Mutational analysis of a minibinder against a thiaminase-2/PQQC domain protein

A tryptophan on a loop marked one edge of the binding site on the target, a thiaminase-2/PQQC domain-containing protein from Actinomycetota. Beside it lay a helical surface of aliphatic and charged side chains, against which a 92-residue minibinder was modelled. All structures and binding outcomes here were computational predictions, not measurements.

Target sequence: MTSYFEEFTNAEAVLWNKYLYHPWMNGIREGSLTSDQFQFFLVQDMPYQRDFLNALLITSTRVVDPQAFLTLRDFISAEVEFEADLLDSAGVPWTFERWAAGPSREAYMNHLTRVAMEGTPGQVCAALLPCAAGFTGAMAEPSPKSSHPVIYQKWLEFYERPEQFSFSSALVRTFENEMAEAPATEIAHCKMIFTRSVQHQISVLDAAWRTEDRWQ

Starting binder sequence: MSKDEKILYALMEILAEVNDVKYFLLKKVDDRKFYRIIKGEKDDDDDEEIKELLKIIKVLFEVAKIIYKLIKKLAKKGGLEGITYESYRRRR

Backbone model:
Amino acid sequence: MTSYFEEFTNAEAVLWNKYLYHPWMNGIREGSLTSDQFQFFLVQDMPYQRDFLNALLITSTRVVDPQAFLTLRDFISAEVEFEADLLDSAGVPWTFERWAAGPSREAYMNHLTRVAMEGTPGQVCAALLPCAAGFTGAMAEPSPKSSHPVIYQKWLEFYERPEQFSFSSALVRTFENEMAEAPATEIAHCKMIFTRSVQHQISVLDAAWRTEDRWQ
Amino acid sequence: MSKDEKILYALMEILAEVNDVKYFLLKKVDDRKFYRIIKGEKDDDDDEEIKELLKIIKVLFEVAKIIYKLIKKLAKKGGLEGITYESYRRRR
């Protein structure tokens, strides 16, 4: 029997592939991404990662055995530190404006937070899965990274670590456990949430590709 | 409401409060890490306050496990399995 994660990605395969093979994703793998496009994504990812961690934390208060969710937050904490070190090595100055999310990123952050505040643990997993599984999957594609700028090599090497695969697999496993006895209406709701997260991910990659995400 | 129902809801409230304290302390740990990142501060890997918070959090995890086991036993004994902590928590 196909897992629910596989069922959800297959049901929206065109959208899923638009995400995994987005020009930004292709650009980092090929080494052709501009430094502005790369840095834009990372700067905007920092406030999002805080909301990702908080979603896991909120969910941990609603379950009897929170260990899976707490283990997942340890992986995200490590990613936050890695991204911060990468921006620091690139000489990106830390200012208040750099922490401020643009409208696309804020919309994604608000989607995660609303699901975390109001949803079931399964719905939270569905909301978080596209980021974790999609980046892990997209970065697993082979690349000739030895010819890339060093900063892109470091990025790709981070996603090649066994720890990154362990994180993605743990979130998938946690989600599948939540789905195992969920009623059909809950599964349909989780699919809708999952699909919306894929759409948000594409939007924040679009903004990074354009290096533009302005408030009016 | 029966006596058994009152006891069950009281235990669920206690568990919710324990979990709220866990949330507050873990969020304090997370926010402290993010604050350091925003300010560009390093060399806080040996923060004794965070180590103490994590010790307290571990104890609260053990307390929560005990309370939940008691909730499950009382709900089963009283025929109240339809009243779950997860449902109580969402309404609260």
């Amino acid at each position: 029997m196909t897992s629910y994660f596989e069922e959800f990605t297959n049901a929206e395969a065109v959208l899923w592939n638009k995400y995994l093979y987005h020009p930004w994703m292709n650009g980092i793998r090929e080494g052709s991404l501009t430094s502005d496009q790369f840095q834009f994504f990372l700067v905007q990812d920092m406030p999002y990662q805080r909301d990702f961690l908080n979603a896991l934390l909120i969910t941990s208060t609603r379950v009897v055995d929170p260990q899976a969710f707490l283990t997942l937050r340890d992986f995200i904490s490590a990613e936050v530190e890695f991204e911060a070190d990468l921006l620091d090595s690139a000489g990106v100055p830390w200012t208040f404006e750099r922490w401020a999310a643009g409208p696309s990123r804020e919309a994604y952050m608000n989607h995660l937070t609303r699901v975390a505040m109001e949803g079931t643990p399964g719905q939270v997993c569905a909301a978080l899965l596209p980021c974790a599984a999609g980046f892990t999957g997209a970065m697993a594609e082979p690349s000739p990274k030895s010819s890339h700028p060093v900063i892109y090599q470091k990025w790709l090497e981070f996603y090649e670590r066994p720890e990154q695969f362990s994180f993605s697999s743990a979130l998938v496993r946690t989600f599948e456990n939540e789905m195992a006895e969920a009623p059909a209406t809950e599964i349909a709701h989780c699919k809708m949430i999952f699909t919306r997260s894929v759409q948000h991910q594409i939007s924040v990659l679009d903004a990074a590709w354009r290096t533009e995400d302005r408030w009016q | 409401m029966s006596k058994d129902e009152k006891i069950l809801y009281a235990l669920m409230e206690i568990l919710a409060e324990v979990n709220d304290v866990k949330y507050f302390l873990l969020k304090k740990v997370d926010d402290r890490k993010f604050y350091r990142i925003i300010k560009g501060e390093k060399d806080d890997d040996d923060d004794e306050e965070i180590k103490e918070l994590l010790k307290i959090i571990k104890v609260l995890f053990e307390v929560a496990k005990i309370i939940y086991k008691l909730i499950k036993k009382l709900a089963k004994k009283g025929g109240l399995e339809g009243i779950t902590y997860e449902s109580y928590r969402r309404r609260r």

The binder's first helix supplied most contacts, while its second and third met the region around target Thr61 and Val64. Each candidate was made from, and compared with, the best design so far, termed the parent.

Our model estimated that p.Phe34Trp, in the first helix, made little difference to binding. The larger ring still lay against target Leu53 and Val80 but exchanged Arg50 for Phe96, perhaps an even trade. The parent was retained.

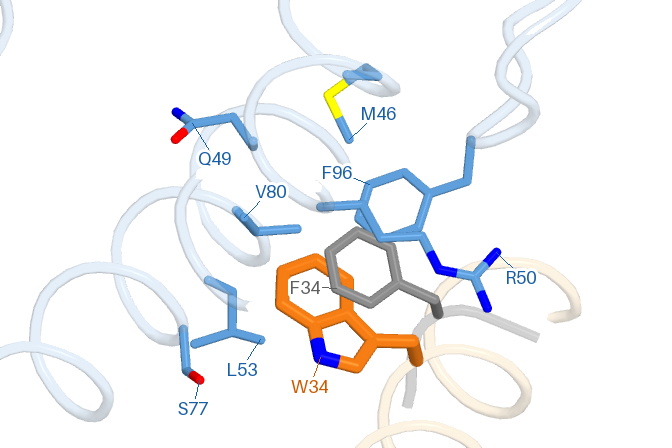
Binder p.Phe34Trp, with the old side chain gray, the new one orange and target residues including Arg50, Leu53, Val80 and Phe96 blue. Dashes in these pictures mark polar contacts in a single prediction; the text counts only contacts that most of the models share.

In our computational screen, p.Arg89Val, in the third helix, was predicted to weaken binding. The arginine had rested against target Arg62, whereas the valine variant could not be placed reliably. A short, branched side chain may have lacked the necessary reach.

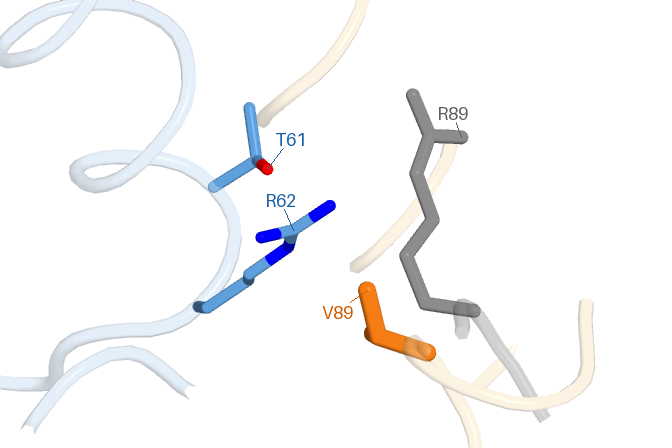
Binder p.Arg89Val with target Thr61 and Arg62.

The first-helix mutation p.Ile38Phe was likely an improvement and was carried forward. Both side chains contacted target Trp99, but an aromatic ring may have fitted the indole better. Binder Lys33 also gained a hydrogen bond to target Ser77.

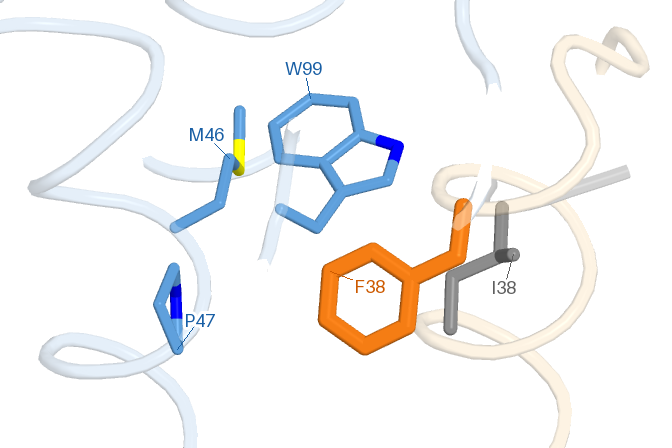
Binder p.Ile38Phe with target Met46, Pro47 and Trp99.

Our model estimated that p.Phe38Tyr with the second-helix mutation p.Tyr68Phe left binding about the same. Binder Tyr38 touched target Phe96 as well as Trp99, and binder Phe68 preserved the contact with target Val64. The pair, either neutral or mutually offsetting, was not kept.

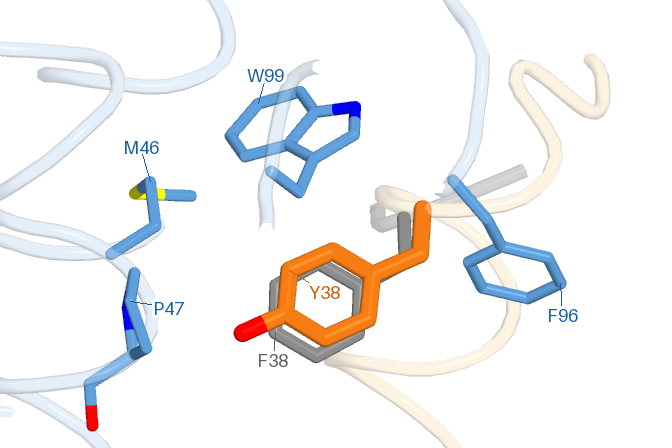
Binder p.Phe38Tyr with target Phe96 and Trp99.

In the screen, p.Asp31Asn, in the first helix, was predicted to weaken binding greatly. The aspartate had formed a salt bridge with target Arg50, and its neutral counterpart yielded no dependable bound arrangement. Since the two are similar in size, the lost charge was the probable cause.

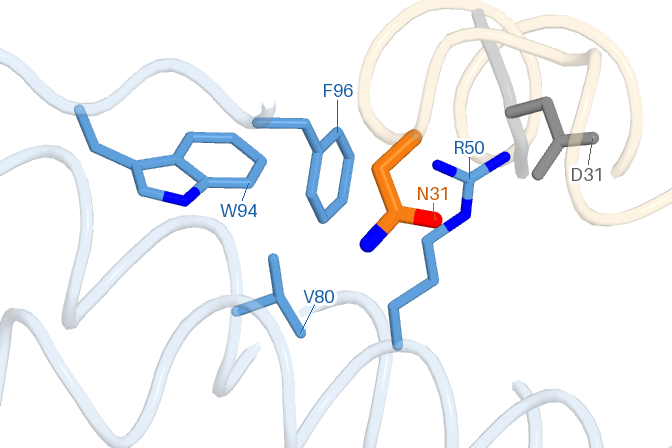
Binder p.Asp31Asn with target Arg50, Val80, Trp94 and Phe96.

Alone, p.Tyr68Phe was likely an improvement, and this candidate became the parent. Without its hydroxyl, the ring still met target Val64, a nonpolar partner it may have suited better. Binder Glu86 also reached that valine, and binder Phe38 reached target Phe96. By inference, tyrosine at binder position 38 had earlier cancelled the benefit.

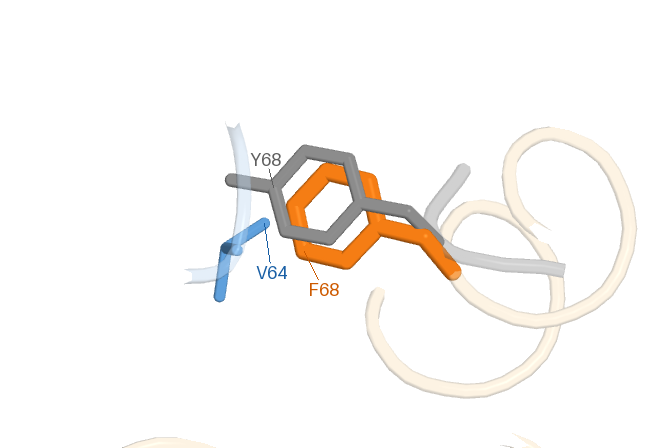
Binder p.Tyr68Phe with target Val64.

Our model estimated that p.Phe38Glu with p.Leu54Glu boosted binding, and both were carried forward. Binder residue 38 moved from target Phe96 to the more polar Thr95, while binder residue 54, in the second helix, had no stable target contact in either form. Binder Phe34 and Tyr85 gained packing against target Trp94 and Arg62, respectively. Neither mutation could be credited separately.

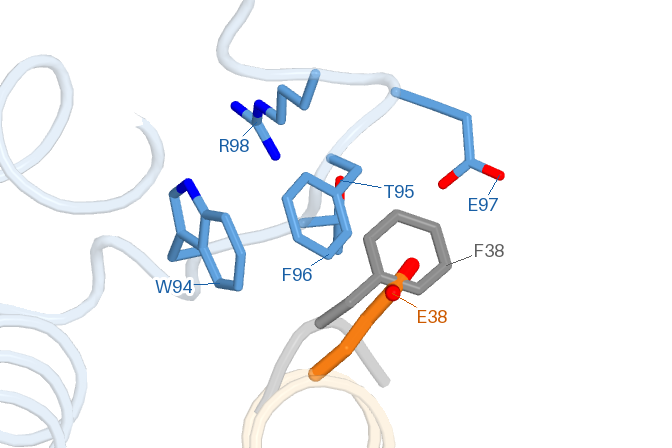
Binder p.Phe38Glu with target Trp94, Thr95, Phe96 and Arg98.

In the screen, p.Lys22Tyr with p.Phe68Ser was predicted to weaken binding severely. Binder residue 22, in the first helix, went from grazing target Pro66 to lying against Leu57, but the small, polar serine lost hold of target Val64. The binder shifted, and its Asp31 lost the salt bridge to target Arg50. Either mutation could have been responsible.

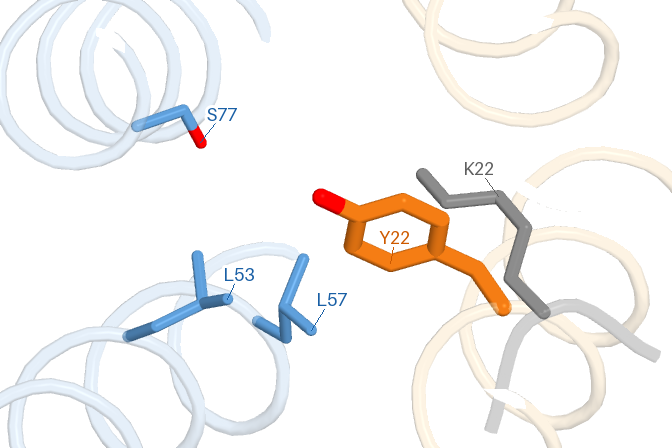
Binder p.Lys22Tyr with target Leu53, Leu57 and Ser77, the old binder superimposed on the new pose.

The first-helix mutation p.Lys27Gly was likely a major setback. Although close to the like charge of target Arg50, the lysine had packed against Asn54, whereas glycine only brushed Leu57. Binder Arg89 also lost its hydrogen bond to target Thr61. Lost packing and glycine's poor helix propensity plausibly outweighed any relief from repulsion.

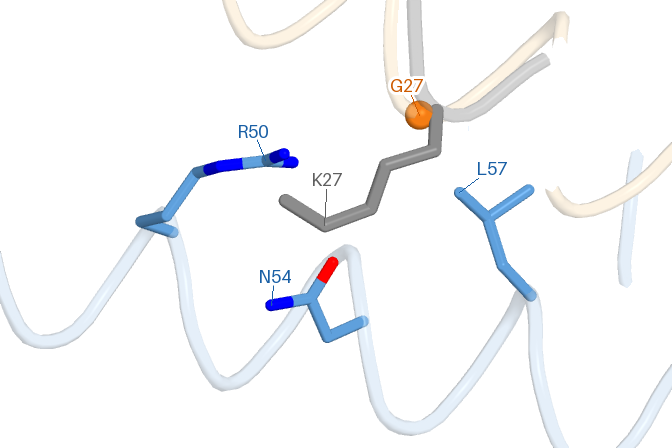
Binder p.Lys27Gly with target Arg50, Asn54 and Leu57.

Our model estimated that p.Tyr23Leu with p.Ile37Val, both in the first helix, sharply diminished binding. Leucine kept the tyrosine's contacts with target Leu57 and Ile58 but lost Thr61 and the hydrogen bond to Asn54. Isoleucine had rested on target Met46 and Ala84, whereas valine scarcely reached Val80 and Ala84. Salt bridges to target Arg50 and Glu81 also disappeared. Both smaller side chains may have contributed.

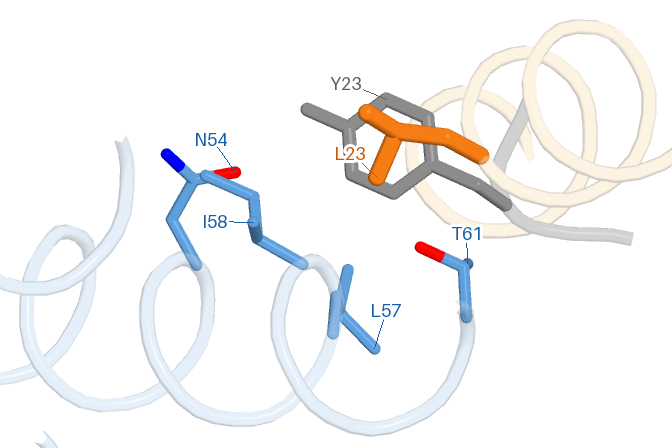
Binder p.Tyr23Leu with target Asn54, Leu57, Ile58 and Thr61.

The first-helix mutation p.Leu15Ala was likely an improvement and entered the parent. Neither side chain engaged the target steadily, so direct contacts did not explain the result. Binder Phe34 gained target Gln49 and binder Glu38 gained target Trp94, suggesting an indirect adjustment of the helix.

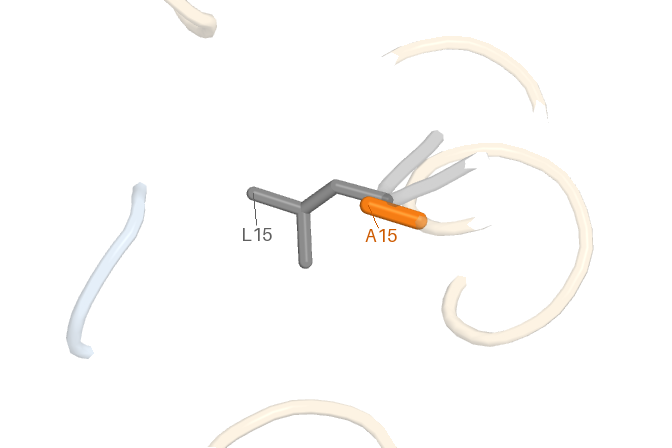
Binder p.Leu15Ala, with no target residue near enough to be drawn.

In the screen, p.Lys27Tyr with p.Glu38Phe was predicted to weaken binding greatly. Tyrosine maintained the contact with target Asn54. Phenylalanine traded target Trp94 for Trp99 and, although still touching Phe96, could not replace the glutamate's hydrogen bond to its backbone. Binder Phe34 and Ile37 also lost target Trp94 and Met46, respectively. The two mutations' effects were not separated.

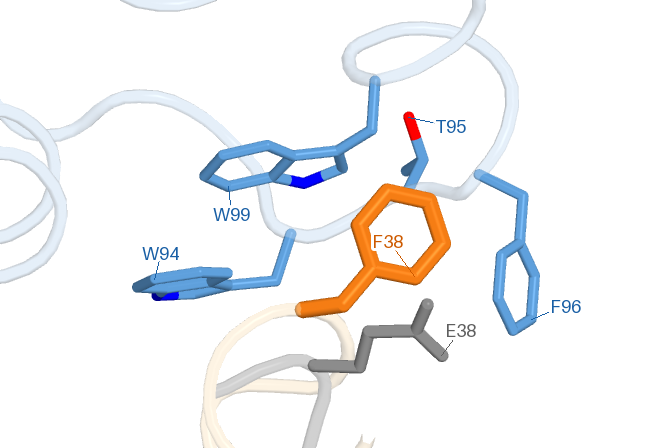
Binder p.Glu38Phe with target Trp94, Phe96 and Trp99.

Combining p.Asp30Glu in the first helix with p.Asp45Glu in a loop was likely a large setback. Binder residue 30 exchanged its salt bridge with target Arg73 for contacts with Leu53 and Leu57, nonpolar neighbours for a carboxylate. Binder residue 45 had no persistent target contact before or after, while binder Phe34 and Ile37 lost some packing.

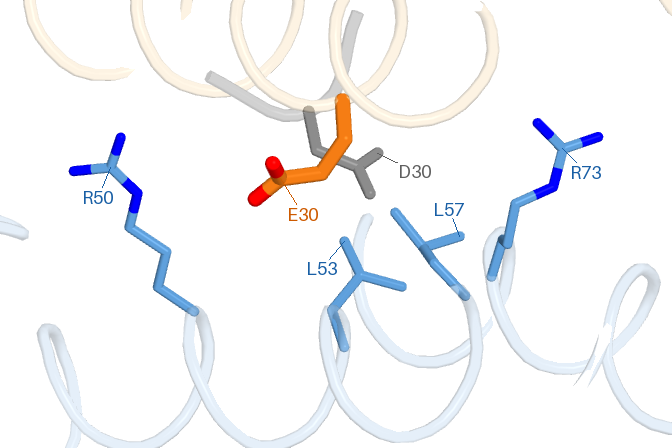
Binder p.Asp30Glu with target Arg50, Leu53, Leu57 and Arg73.

Our model estimated that p.Asn19Gln, in the first helix, did not appreciably change binding. The longer amide stayed against target Thr61 and added a hydrogen bond to the Val63 backbone, a gain perhaps offset by greater flexibility. It was not adopted.

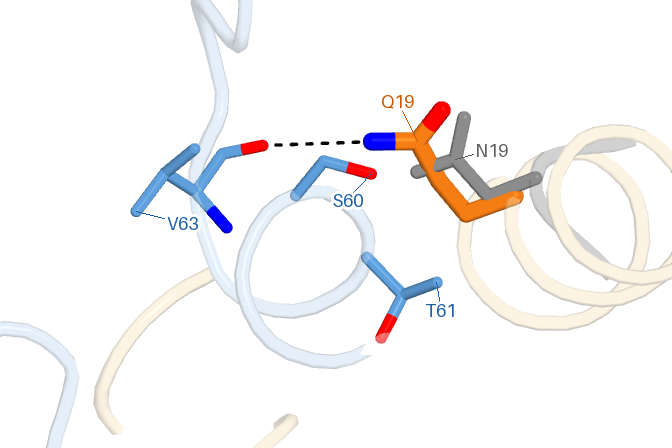
Binder p.Asn19Gln with target Ser60, Thr61 and Val63.

In the screen, p.Asp30Glu alone was predicted to weaken binding. This time glutamate kept the salt bridge with target Arg73 while touching Leu53 and Leu57. Despite some gains elsewhere, binder Tyr23 lost target Thr61, and binder Phe34 lost target Gln49 and Trp94. The extra methylene apparently disturbed the seating of the helix.

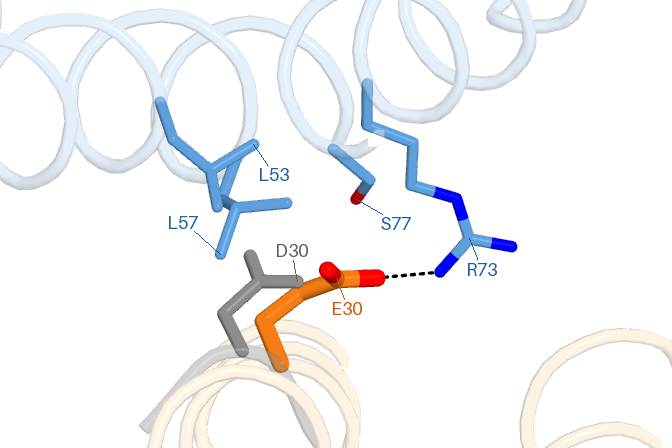
Binder p.Asp30Glu with target Leu53, Leu57, Arg73 and Ser77.

The mutation p.Glu38Lys was likely a setback. Lysine lay against target Phe96 and Trp99, giving up Trp94 and the hydrogen bond to the Phe96 backbone, and binder Ile37 lost target Met46. This suggested that the target loop preferred a hydrogen-bond acceptor here.

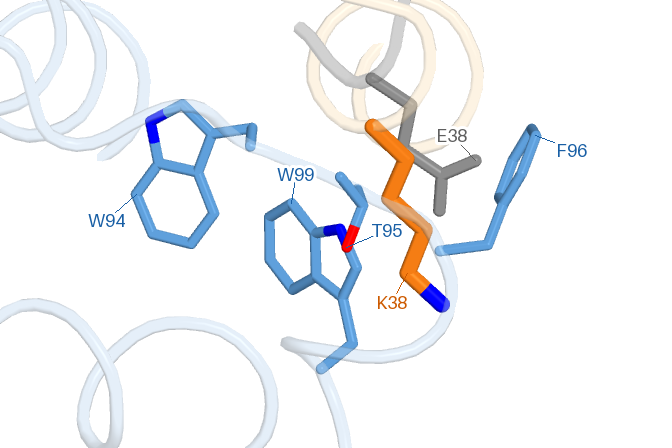
Binder p.Glu38Lys with target Trp94, Phe96 and Trp99.

Our model estimated that the loop mutation p.Lys42Leu left binding essentially unchanged, and it was not kept. Unlike lysine, leucine settled against target Ala84 and Asp85, but binder Phe34 lost target Gln49, possibly cancelling the gain.

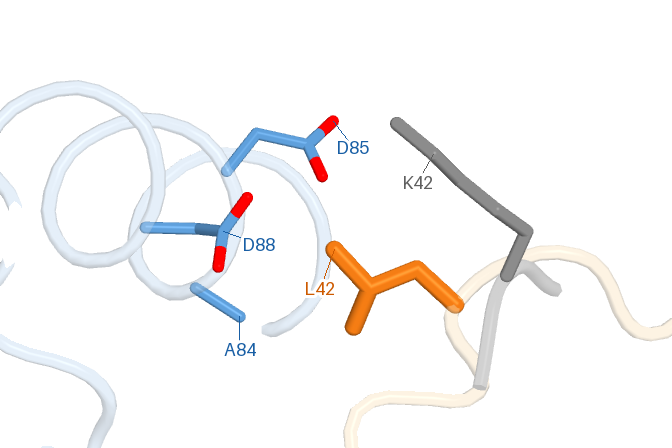
Binder p.Lys42Leu with target Ala84, Asp85 and Asp88.

The best design carried p.Leu15Ala, p.Ile38Glu, p.Leu54Glu and p.Tyr68Phe. It was predicted to bind far better than the starting design, with a confidently modelled interface.

Final binder sequence: MSKDEKILYALMEIAAEVNDVKYFLLKKVDDRKFYRIEKGEKDDDDDEEIKELEKIIKVLFEVAKIIFKLIKKLAKKGGLEGITYESYRRRR

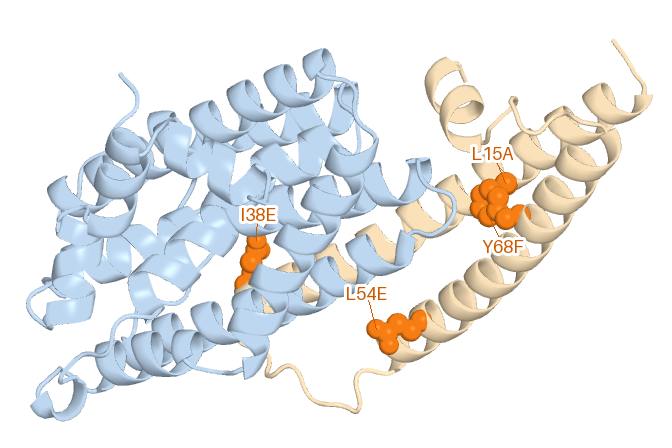
The final complex, with the target pale blue, the binder pale orange and side chains differing from the start as orange spheres.

Overall, the predictions favored a first helix with large side chains against the target's helical surface: binder Tyr23 on target Leu57, Ile58 and Thr61, hydrogen-bonded to Asn54; an aromatic at binder position 34 against target Leu53 and Val80; and binder Ile37 on target Met46 and Ala84. They also favored a short acid at binder position 30 for target Arg73, and aspartate at 31, although its salt bridge to target Arg50 was not among the final contacts. Binder Lys33 paired with target Glu81, and binder Glu38 hydrogen-bonded to the target loop at Phe96. At the other end, binder Phe68 suited target Val64, while binder Tyr85 and the long Arg89 engaged target Thr61 and Arg62.

The predictions disfavored, in the binder, glycine at 27, a longer acid at 30, a neutral amide at 31, lysine at 38 and valine at 89. Smaller side chains at 23, 37 and 68 also fared poorly, though only tested in paired mutations. Added contacts at binder positions 19 and 42 brought no predicted benefit.